What a Mixed Greasy and Charged Surface Asks of a Nanobody

The surface covered here is a mostly helical face of the winged helix-turn-helix domain-containing protein from Natroniella, where greasy side chains sit among acidic, basic and polar ones. The binder is a nanobody, which meets it mainly through its three variable loops, CDR1, CDR2 and CDR3. Every structure and every outcome below is a computer model's opinion of the interface, not a laboratory measurement, so whether any of these designs really binds is unknown.

Target sequence: MKLNYKIWLENEQGERVMGKGLLALLSFIDQTGSINKAAKELEMSYRAAWGKLNKAEEELGYDLIERRSGGRGGGGSRLTEKGNNLLDKFNKFSKKVDQELNIMFLDFFDR

Starting design, the first reference: QVQLVESGGGSVQAGGSLRLSCAASGTTLSTYSIGWFRQAPGKEREGVAALLSWFGITYYADSVKGRFTVSLDNAKNTVYLQMNSLKPEDTALYYCAAIESGRLGLRRPSEYAYWGQGTQVTVSA

In silico complex, binder last:
Amino acid sequence: MKLNYKIWLENEQGERVMGKGLLALLSFIDQTGSINKAAKELEMSYRAAWGKLNKAEEELGYDLIERRSGGRGGGGSRLTEKGNNLLDKFNKFSKKVDQELNIMFLDFFDR
Amino acid sequence: QVQLVESGGGSVQAGGSLRLSCAASGTTLSTYSIGWFRQAPGKEREGVAALLSWFGITYYADSVKGRFTVSLDNAKNTVYLQMNSLKPEDTALYYCAAIESGRLGLRRPSEYAYWGQGTQVTVSA
């Protein structure tokens, strides 16, 4: 028997602002420096990737991707400082949740 | 004391497959960001694949995408690199590396806290 679960964050209106999909997209942009390459990694179109980013930025109230010349079109894209902070915080939070849930799972089901 | 030990290297003809293993002791790999690296003679060490263990998210260098797969077996505390459709260009010493926390994707070698000794992969034409 194995534990499986999902987590995501919502605003007070119940709109999703952060989850595994956005974390993966931001992570691949950080790794590759390219929204186009990140989109390919996630098997989505460049337009769909930008749609996801724009929606997240709208719900968060701040930019996640730097708006600079040379950054659009896939080559040279970078996360903003707030985008980096969100990525790091959600990573740390999710790691802690995973650890605690696995401890609880063992306490309830393998004892 | 954290230790990583790679195994599963060897010689294979082009088009063949190998599975590398990276077994950990002194810690639980599921709390780490894992990277696979390789170094060919006369070249710098380069990132091949990465795994963020608690999300199960993977990343691959363009040169191996579609051919290599990384996975984690929590019960055995072991990370695998399945290498299919091997090419002579894949010949290298392969290393696994781990960092307790960090971002997703391949990171610079200097950022990783723990390294194995490496296992040799040789692909003949």
């Amino acid at each position: 028997m194995k534990l499986n679960y999902k987590i995501w964050l919502e605003n007070e209106q119940g709109e999703r602002v952060m989850g595994k999909g956005l974390l993966a997209l931001l992570s691949f942009i950080d790794q590759t420096g390219s929204i186009n390459k990140a989109a390919k990694e996630l098997e989505m179109s460049y337009r769909a990737a930008w749609g996801k980013l724009n929606k997240a930025e709208e719900e968060l109230g701040y930019d996640l991707i730097e708006r600079r010349s040379g950054g659009r079109g896939g080559g040279g894209s970078r996360l903003t400082e707030k985008g980096n902070n969100l990525l790091d915080k959600f990573n740390k939070f999710s790691k802690k949740v995973d650890q605690e849930l696995n401890i609880m799972f063992l306490d309830f089901f393998d004892r | 004391q954290v230790q990583l030990v790679e195994s599963g290297g060897g010689s294979v003809q082009a088009g063949g497959s190998l599975r590398l293993s990276c077994a950990a002791s002194g810690t639980t790999l599921s709390t780490y960001s894992i990277g696979w690296f390789r170094q060919a003679p006369g070249k710098e060490r380069e990132g091949v694949a990465a795994l963020l263990s608690w999300f199960g998210i993977t990343y691959y260098a363009d040169s191996v995408k579609g051919r290599f797969t990384v996975s984690l077996d929590n019960a055995k505390n072991t990370v695998y690199l399945q290498m299919n459709s091997l090419k002579p260009e894949d010949t290298a010493l392969y290393y696994c590396a781990a960092i307790e926390s960090g971002r997703l994707g391949l990171r610079r070698p200097s950022e990783y806290a723990y390294w194995g000794q490496g296992t040799q992969v040789t692909v003949s034409a």

Residues are numbered sequentially along each chain, not by an antibody scheme. On the target, Leu23, Ala24, Phe28 and Phe90 supply most of the greasy surface. Asp30, Glu41, Asp88 and Asp98 bring negative charge, and Lys20 and Lys95 bring positive charge. In the starting design, CDR2 lies over the greasy part, while Arg103 in CDR3 forms salt bridges with the target's Asp30 and Asp88. Each design below is compared with the reference, the best design so far.

Does Tyr59→Gly, in CDR2, make this binder stickier to the target?
Prediction: No, about equally sticky. The reference keeps Tyr59. That tyrosine lies against the target's Phe28, Gln31, Thr32 and Glu41, while Gly59 has no side chain and only grazes Phe28 and Gln31. Elsewhere, the binder's Ile57 gains contact with Leu23, and its Arg108 gains a salt bridge with Asp30. These gains may offset the loss.

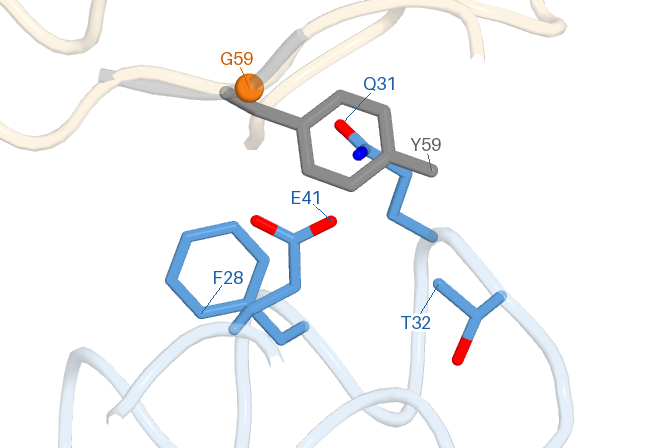
Tyr59→Gly, with the old side chain in gray, the new residue in orange and the target's Phe28, Gln31, Thr32 and Glu41 in blue. The close-ups each come from a single predicted structure, whose polar contacts are dashed; a bond that most other predictions lack is treated as absent in the text.

Does Trp54→Leu, in CDR2, give this binder better affinity for the target than the reference has?
Prediction: Yes, better affinity, and Leu54 joins the reference. Trp54 rests on the target's Ser94, Lys95 and Asp98; Leu54 keeps Ser94 and Asp98 but gives up Lys95. The binder's Ile57 picks up Leu23, while its Thr31 loses Gln99. The contact list is no richer overall, so it doesn't really explain the gain. One possibility is that a smaller side chain is enough at this largely polar spot.

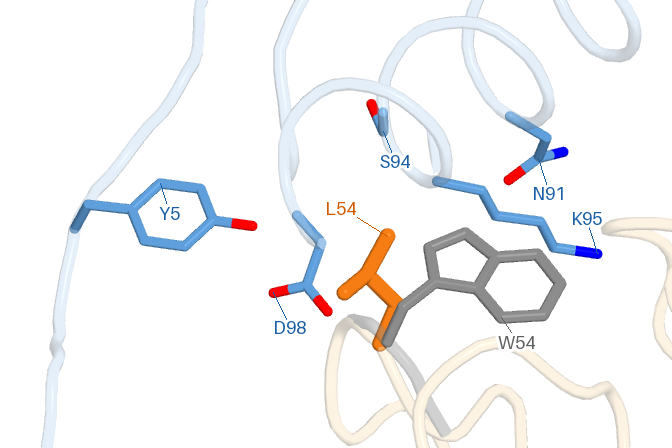
Trp54→Leu, shown with the target's Tyr5, Asn91, Ser94, Lys95 and Asp98.

Does Tyr59→Lys damage binding to the target?
Prediction: It does; binding suffers badly, and the reference stays as it is. Lys59 still touches the target's Phe28 and Gln31, and its positive charge forms a salt bridge with Glu41. It loses Thr32, though, and the backbone hydrogen bond from the binder's Leu106 to Gln31 disappears. The new salt bridge evidently doesn't make up for the change, perhaps because a charged side chain is a poor partner for greasy Phe28.

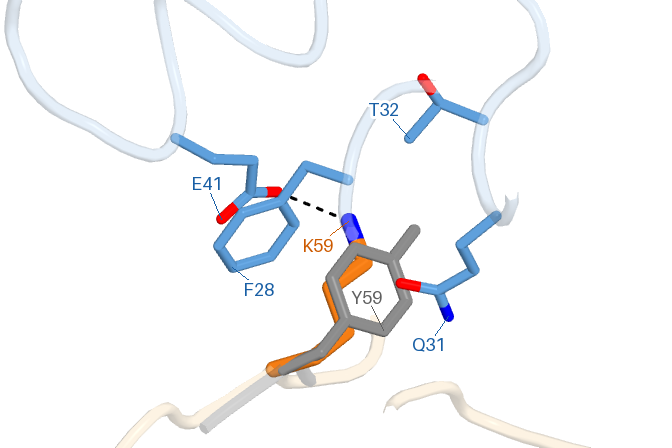
Tyr59→Lys, shown with the target's Phe28, Gln31, Thr32 and Glu41.

Does Gly102→Leu, in CDR3, make this binder stickier to the target?
Prediction: No, far less sticky. The reference keeps Gly102, whose backbone hydrogen-bonds to the target's Asn91. With Leu102, the model can't place the residue reliably, so no contact can be read with confidence. Glycine is the smallest residue, and a likely reason for the loss is that this tight spot has little room for a side chain.

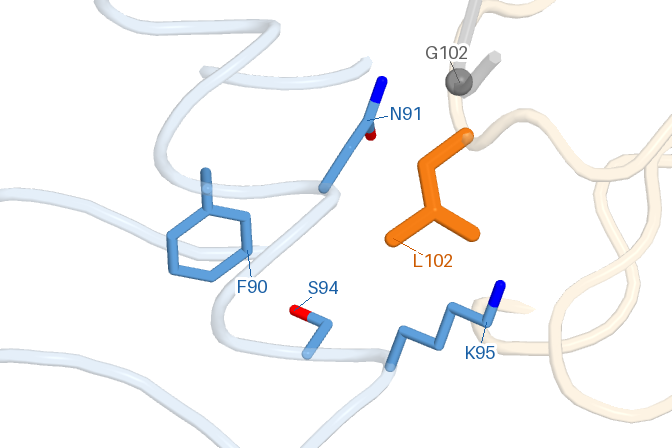
Gly102→Leu, shown with the target's Phe90, Asn91, Ser94 and Lys95.

Does Gly102→Tyr give this binder better affinity for the target than the reference has?
Prediction: No, much poorer affinity, so Gly102 stays. Tyr102 keeps the backbone hydrogen bond to the target's Asn91 and adds contact with Asn91, Lys92 and Lys95. The only listed loss is the touch between the binder's Tyr59 and Thr32. More contact thus comes with a far worse result, which again suggests that bulk is costly here, although the contacts don't show how.

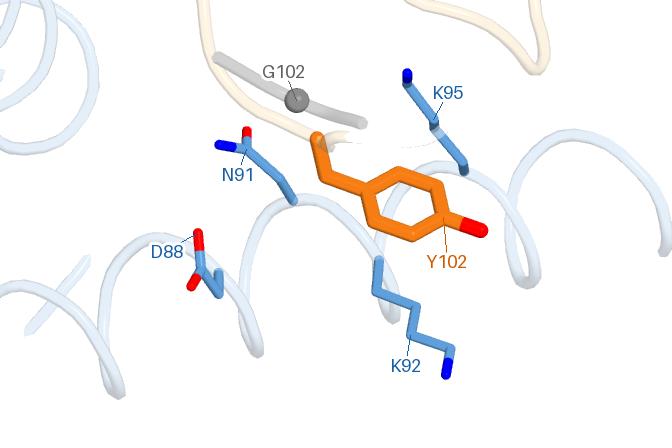
Gly102→Tyr, shown with the target's Asp88, Asn91, Lys92 and Lys95.

Does Tyr59→Gln damage binding to the target?
Prediction: It does; binding suffers, and the reference keeps Tyr59. Gln59 stays against the target's Phe28 and Glu41 and makes a hydrogen bond to Gln31, but it no longer reaches Thr32. The binder's Ile57 also loses Leu23. Glutamine is polar and has no ring, so it is probably a weaker match for Phe28 than tyrosine is.

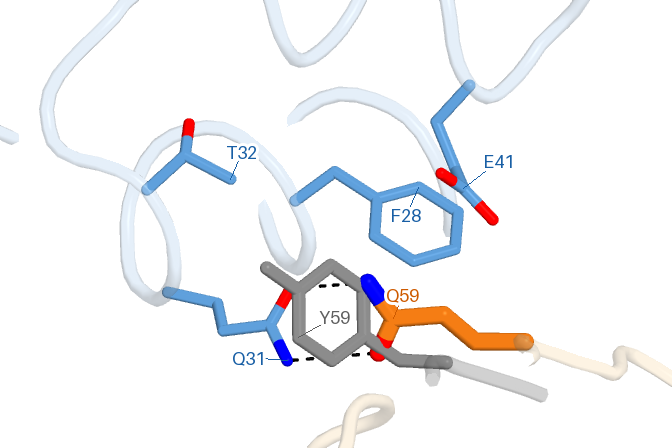
Tyr59→Gln, shown with the target's Phe28, Gln31, Thr32 and Glu41.

Does Leu106→Ile, in CDR3, make this binder stickier to the target?
Prediction: No, less sticky, and Leu106 stays in the reference. In both versions, residue 106 offers the target's Gln31 a hydrogen bond through its backbone, so that link survives. The one listed loss is distant: the binder's Ile57 lets go of Leu23. Leucine and isoleucine are equally greasy and differ only in shape, and the contacts don't settle why the shape would matter.

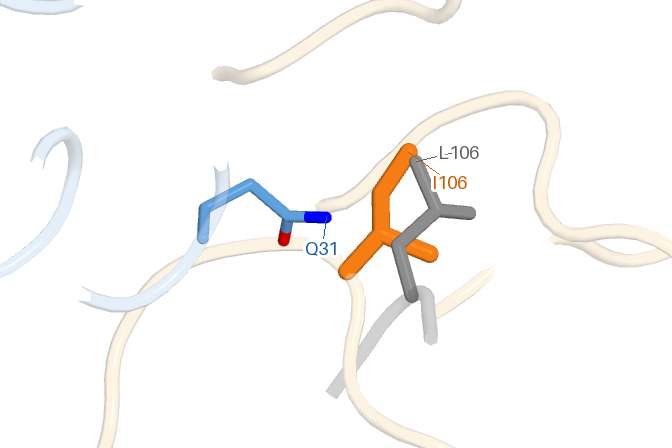
Leu106→Ile, shown with the target's Gln31.

Does Ile57→Leu, in CDR2, give this binder better affinity for the target than the reference has?
Prediction: Yes, better affinity, and Leu57 joins Leu54 in the reference. The contacts point the other way: Ile57 touches the target's Leu23, Ala24 and Phe28, whereas Leu57 keeps only Ala24. Greasy character is preserved, which suits this part of the target, but nothing listed accounts for the improvement.

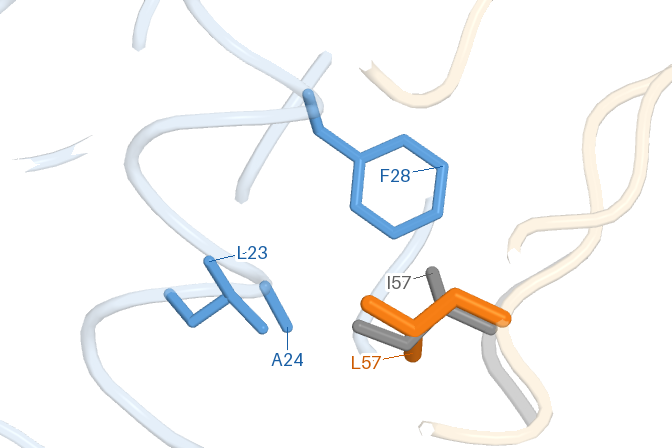
Ile57→Leu, shown with the target's Leu23, Ala24 and Phe28.

Does Gly102→Leu, now on the updated reference, damage binding to the target?
Prediction: It does; binding suffers, and Gly102 remains. In this reference, Gly102 only brushes the target's Asn91. Leu102 is now placed clearly, with a backbone hydrogen bond to Asn91 and contact with Asn91, Lys92 and Lys95. Those contacts aren't enough. A greasy side chain gains little beside polar and charged neighbors, and its size may again be a burden.

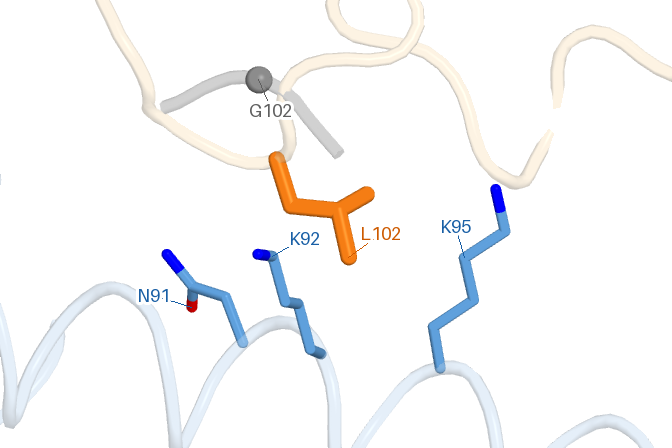
Gly102→Leu, shown with the target's Asn91, Lys92 and Lys95.

Does Phe55→Pro, in CDR2, make this binder stickier to the target?
Prediction: No, less sticky, so the reference keeps Phe55. Both residues hold a backbone hydrogen bond to the target's Lys20. Phe55 also covers Leu23, Phe90 and Ser94, whereas Pro55 covers Lys20 and Leu23 and loses the other two. Nearby, the binder's Leu54 loses Ser94 and its Arg103 loses a contact with Asn84, while Gly102 regains its backbone bond to Asn91. Losing an aromatic ring beside Phe90 is a plausible cause.

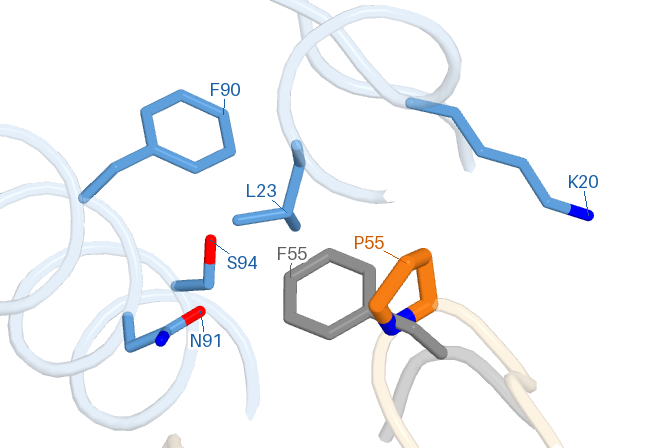
Phe55→Pro, shown with the target's Lys20, Leu23, Phe90, Asn91 and Ser94.

Does Glu100→Asp, in CDR3, give this binder better affinity for the target than the reference has?
Prediction: No, about equal affinity, and Glu100 stays. Glu100 sits loosely near the target's Lys95 and Gln99, while Asp100 makes a backbone hydrogen bond to Lys95. Both side chains are acidic and differ by a single carbon in length, so it makes sense that either is tolerated near a lysine.

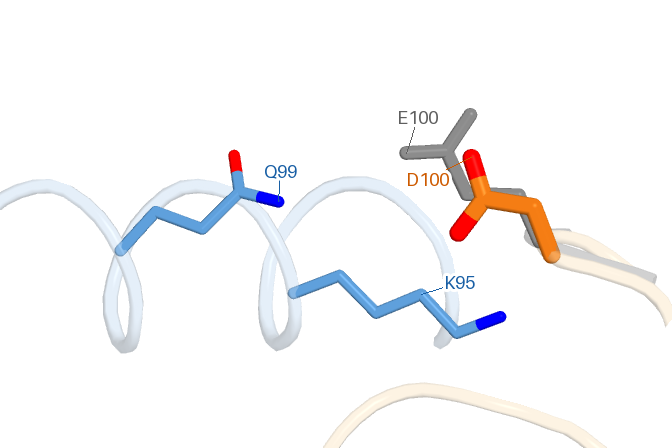
Glu100→Asp, shown with the target's Lys95 and Gln99.

Does Phe55→Trp damage binding to the target?
Prediction: It doesn't; binding improves, and Trp55 joins the reference. The backbone hydrogen bond to the target's Lys20 is kept, as are the contacts with Leu23, Phe90 and Ser94. Trp55 adds contact with Lys20 and a side-chain hydrogen bond to Asn91. Tryptophan is a larger aromatic that can also hydrogen-bond, which probably suits a patch where greasy and polar residues meet.

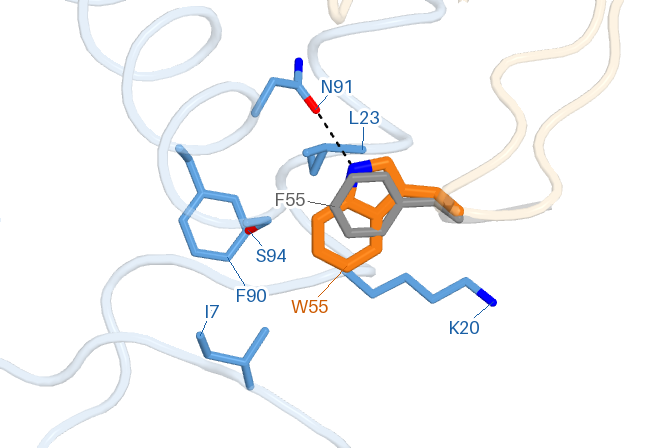
Phe55→Trp, shown with the target's Ile7, Lys20, Leu23, Phe90, Asn91 and Ser94.

Does Trp55→Leu make this binder stickier to the target?
Prediction: No, far less sticky, and Trp55 stays. Leu55 still touches the target's Lys20 and Leu23, but the contacts with Phe90 and Ser94 go, along with the hydrogen bonds to Lys20 and Asn91. The binder's Leu57 gains Phe28, which is small compensation. Leucine is greasy, but it has neither a ring nor a polar group, and that probably explains much of the drop.

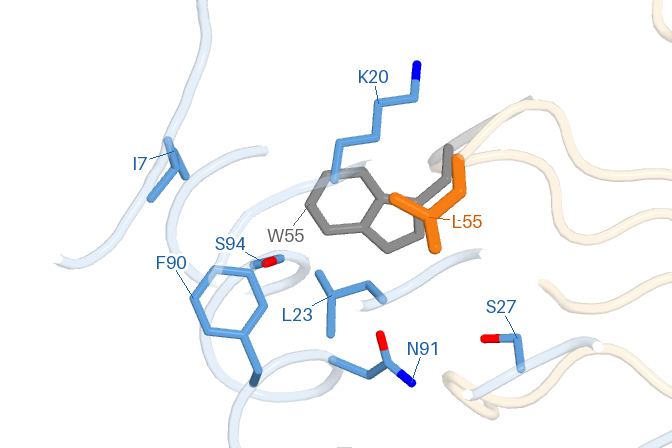
Trp55→Leu, shown with the target's Ile7, Lys20, Leu23, Ser27, Phe90, Asn91 and Ser94.

Does Tyr32→Asp, in CDR1, give this binder better affinity for the target than the reference has?
Prediction: Yes, better affinity, and Asp32 joins the reference. Tyr32 has no steady contact with the target, whereas Asp32 forms a salt bridge with Lys95. The binder's Glu100 gives up its own salt bridge with that lysine and makes a backbone hydrogen bond to it instead, and Arg108 gains a salt bridge with Asp30. Opposite charges attract, so an acid facing Lys95 is a reasonable explanation, though the other shifts may contribute.

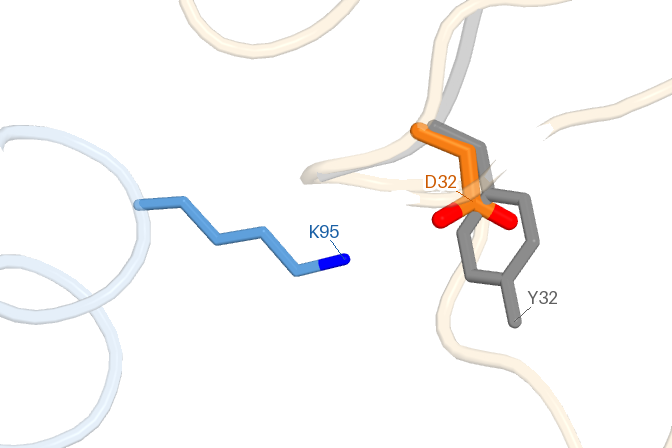
Tyr32→Asp, shown with the target's Lys95.

Does Leu106→Ile, now on the updated reference, damage binding to the target?
Prediction: It does; binding suffers, and Leu106 stays. The backbone hydrogen bond to the target's Gln31 is again unchanged. The binder's Leu104 gains Ser27, but its Arg108 loses the salt bridge with Asp30. That lost charge pairing may matter here, but it can't explain the earlier result for this mutation, where no such loss appears.

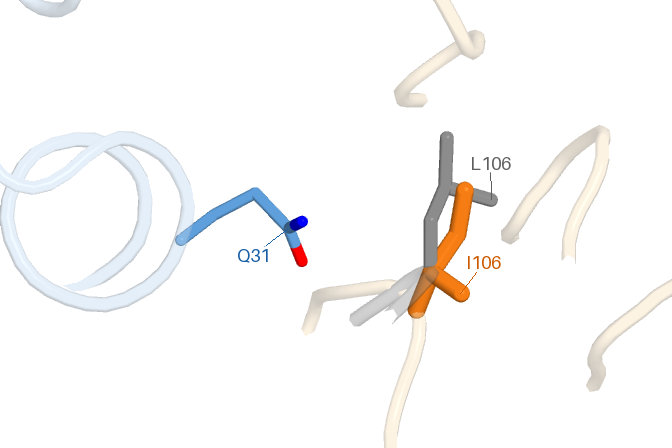
Leu106→Ile, shown with the target's Gln31.

Does Leu52→Ile, in CDR2, make this binder stickier to the target?
Prediction: No, less sticky, so Leu52 stays. Leu52 sits at the edge of the interface, lightly touching the target's Leu23, Ser27 and Asn91; Ile52 keeps only a light touch on Ser27. The binder's Leu104 gains contact with Ser27. The side chain is just as greasy as before, so its different shape may be what costs it those touches.

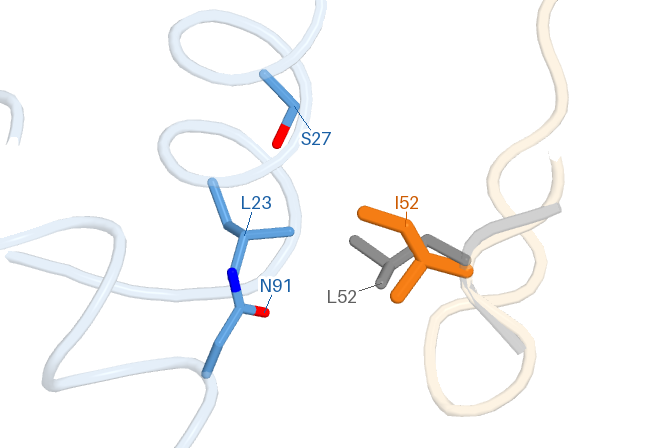
Leu52→Ile, shown with the target's Leu23, Ser27 and Asn91.

Does Leu52→Tyr give this binder better affinity for the target than the reference has?
Prediction: No, much poorer affinity, and Leu52 stays. Tyr52 makes a hydrogen bond to the target's Asn91 and lies against it, but the binder's Trp55 loses its own hydrogen bond to that same residue. Arg108 also loses its salt bridge with Asp30. The larger, more polar side chain seems to compete with a good neighbor rather than add to it.

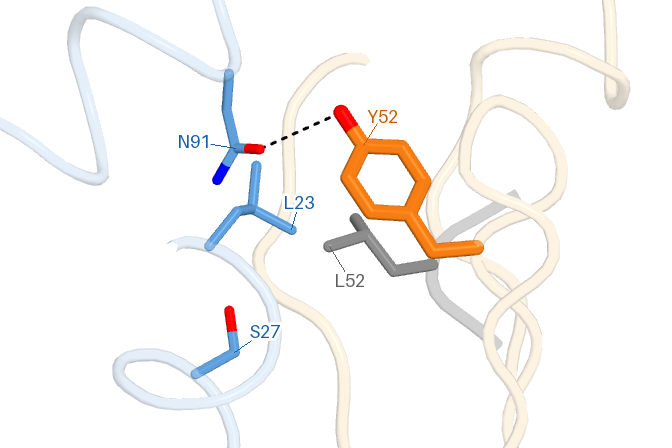
Leu52→Tyr, shown with the target's Leu23, Ser27 and Asn91.

Does Gly105→Ser, in CDR3, damage binding to the target?
Prediction: It doesn't; binding is stable, and the reference keeps Gly105. Both residues only skim the target's Gln31. The binder's Thr31 trades its looser contact with Lys95 for hydrogen bonds to it. Serine is small, so the modest effect is unsurprising.

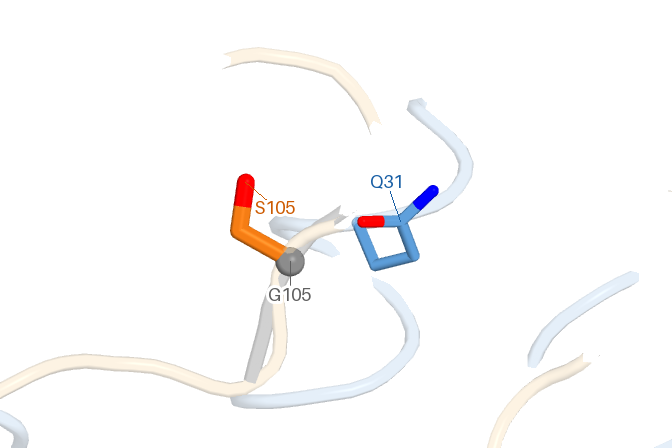
Gly105→Ser, shown with the target's Gln31.

The best design overall therefore carries Tyr32→Asp, Trp54→Leu, Phe55→Trp and Ile57→Leu, and it is predicted to bind far better than the starting design.

Final design: QVQLVESGGGSVQAGGSLRLSCAASGTTLSTDSIGWFRQAPGKEREGVAALLSLWGLTYYADSVKGRFTVSLDNAKNTVYLQMNSLKPEDTALYYCAAIESGRLGLRRPSEYAYWGQGTQVTVSA

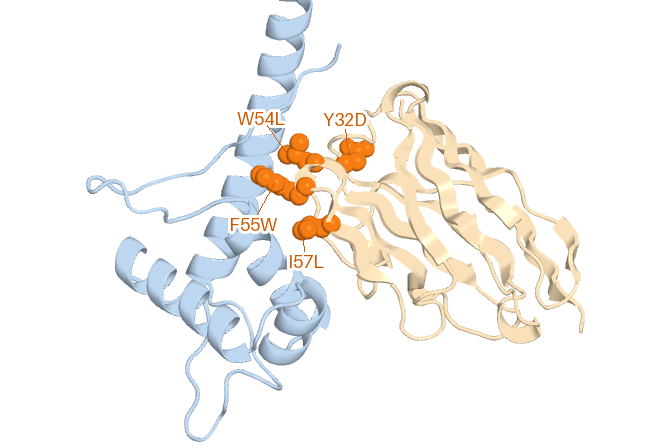
The whole final complex, with the target in pale blue, the binder in pale orange and the side chains that differ from the start as orange spheres.

What does this target want from a binder? The predictions favor a large aromatic at position 55, over the target's Leu23 and Phe90. Tryptophan, which also reaches Asn91, does better than phenylalanine, while proline and leucine fall short. Beside it, they favor leucine at 52, 54 and 57, though the contacts explain little of the gains at 54 and 57. Near the target's Lys95, they favor an acid at 32, and either acid serves at 100.

Position 102 is best left as glycine, since leucine and tyrosine both lose there even when they add contacts. Leucine is preferred to isoleucine at 106, for reasons that remain unclear, while 105 accepts glycine or serine. At 59, tyrosine and glycine come out level, but lysine and glutamine do worse, so a polar or charged replacement is the thing to avoid. Arg103 and Arg108 pair with the target's acids, and Lys65 pairs with Glu41; none of the three was varied, so their importance is only inferred. The broader lesson is that added contacts alone don't predict a better design: the new side chain also has to suit its neighbors and leave good contacts nearby intact.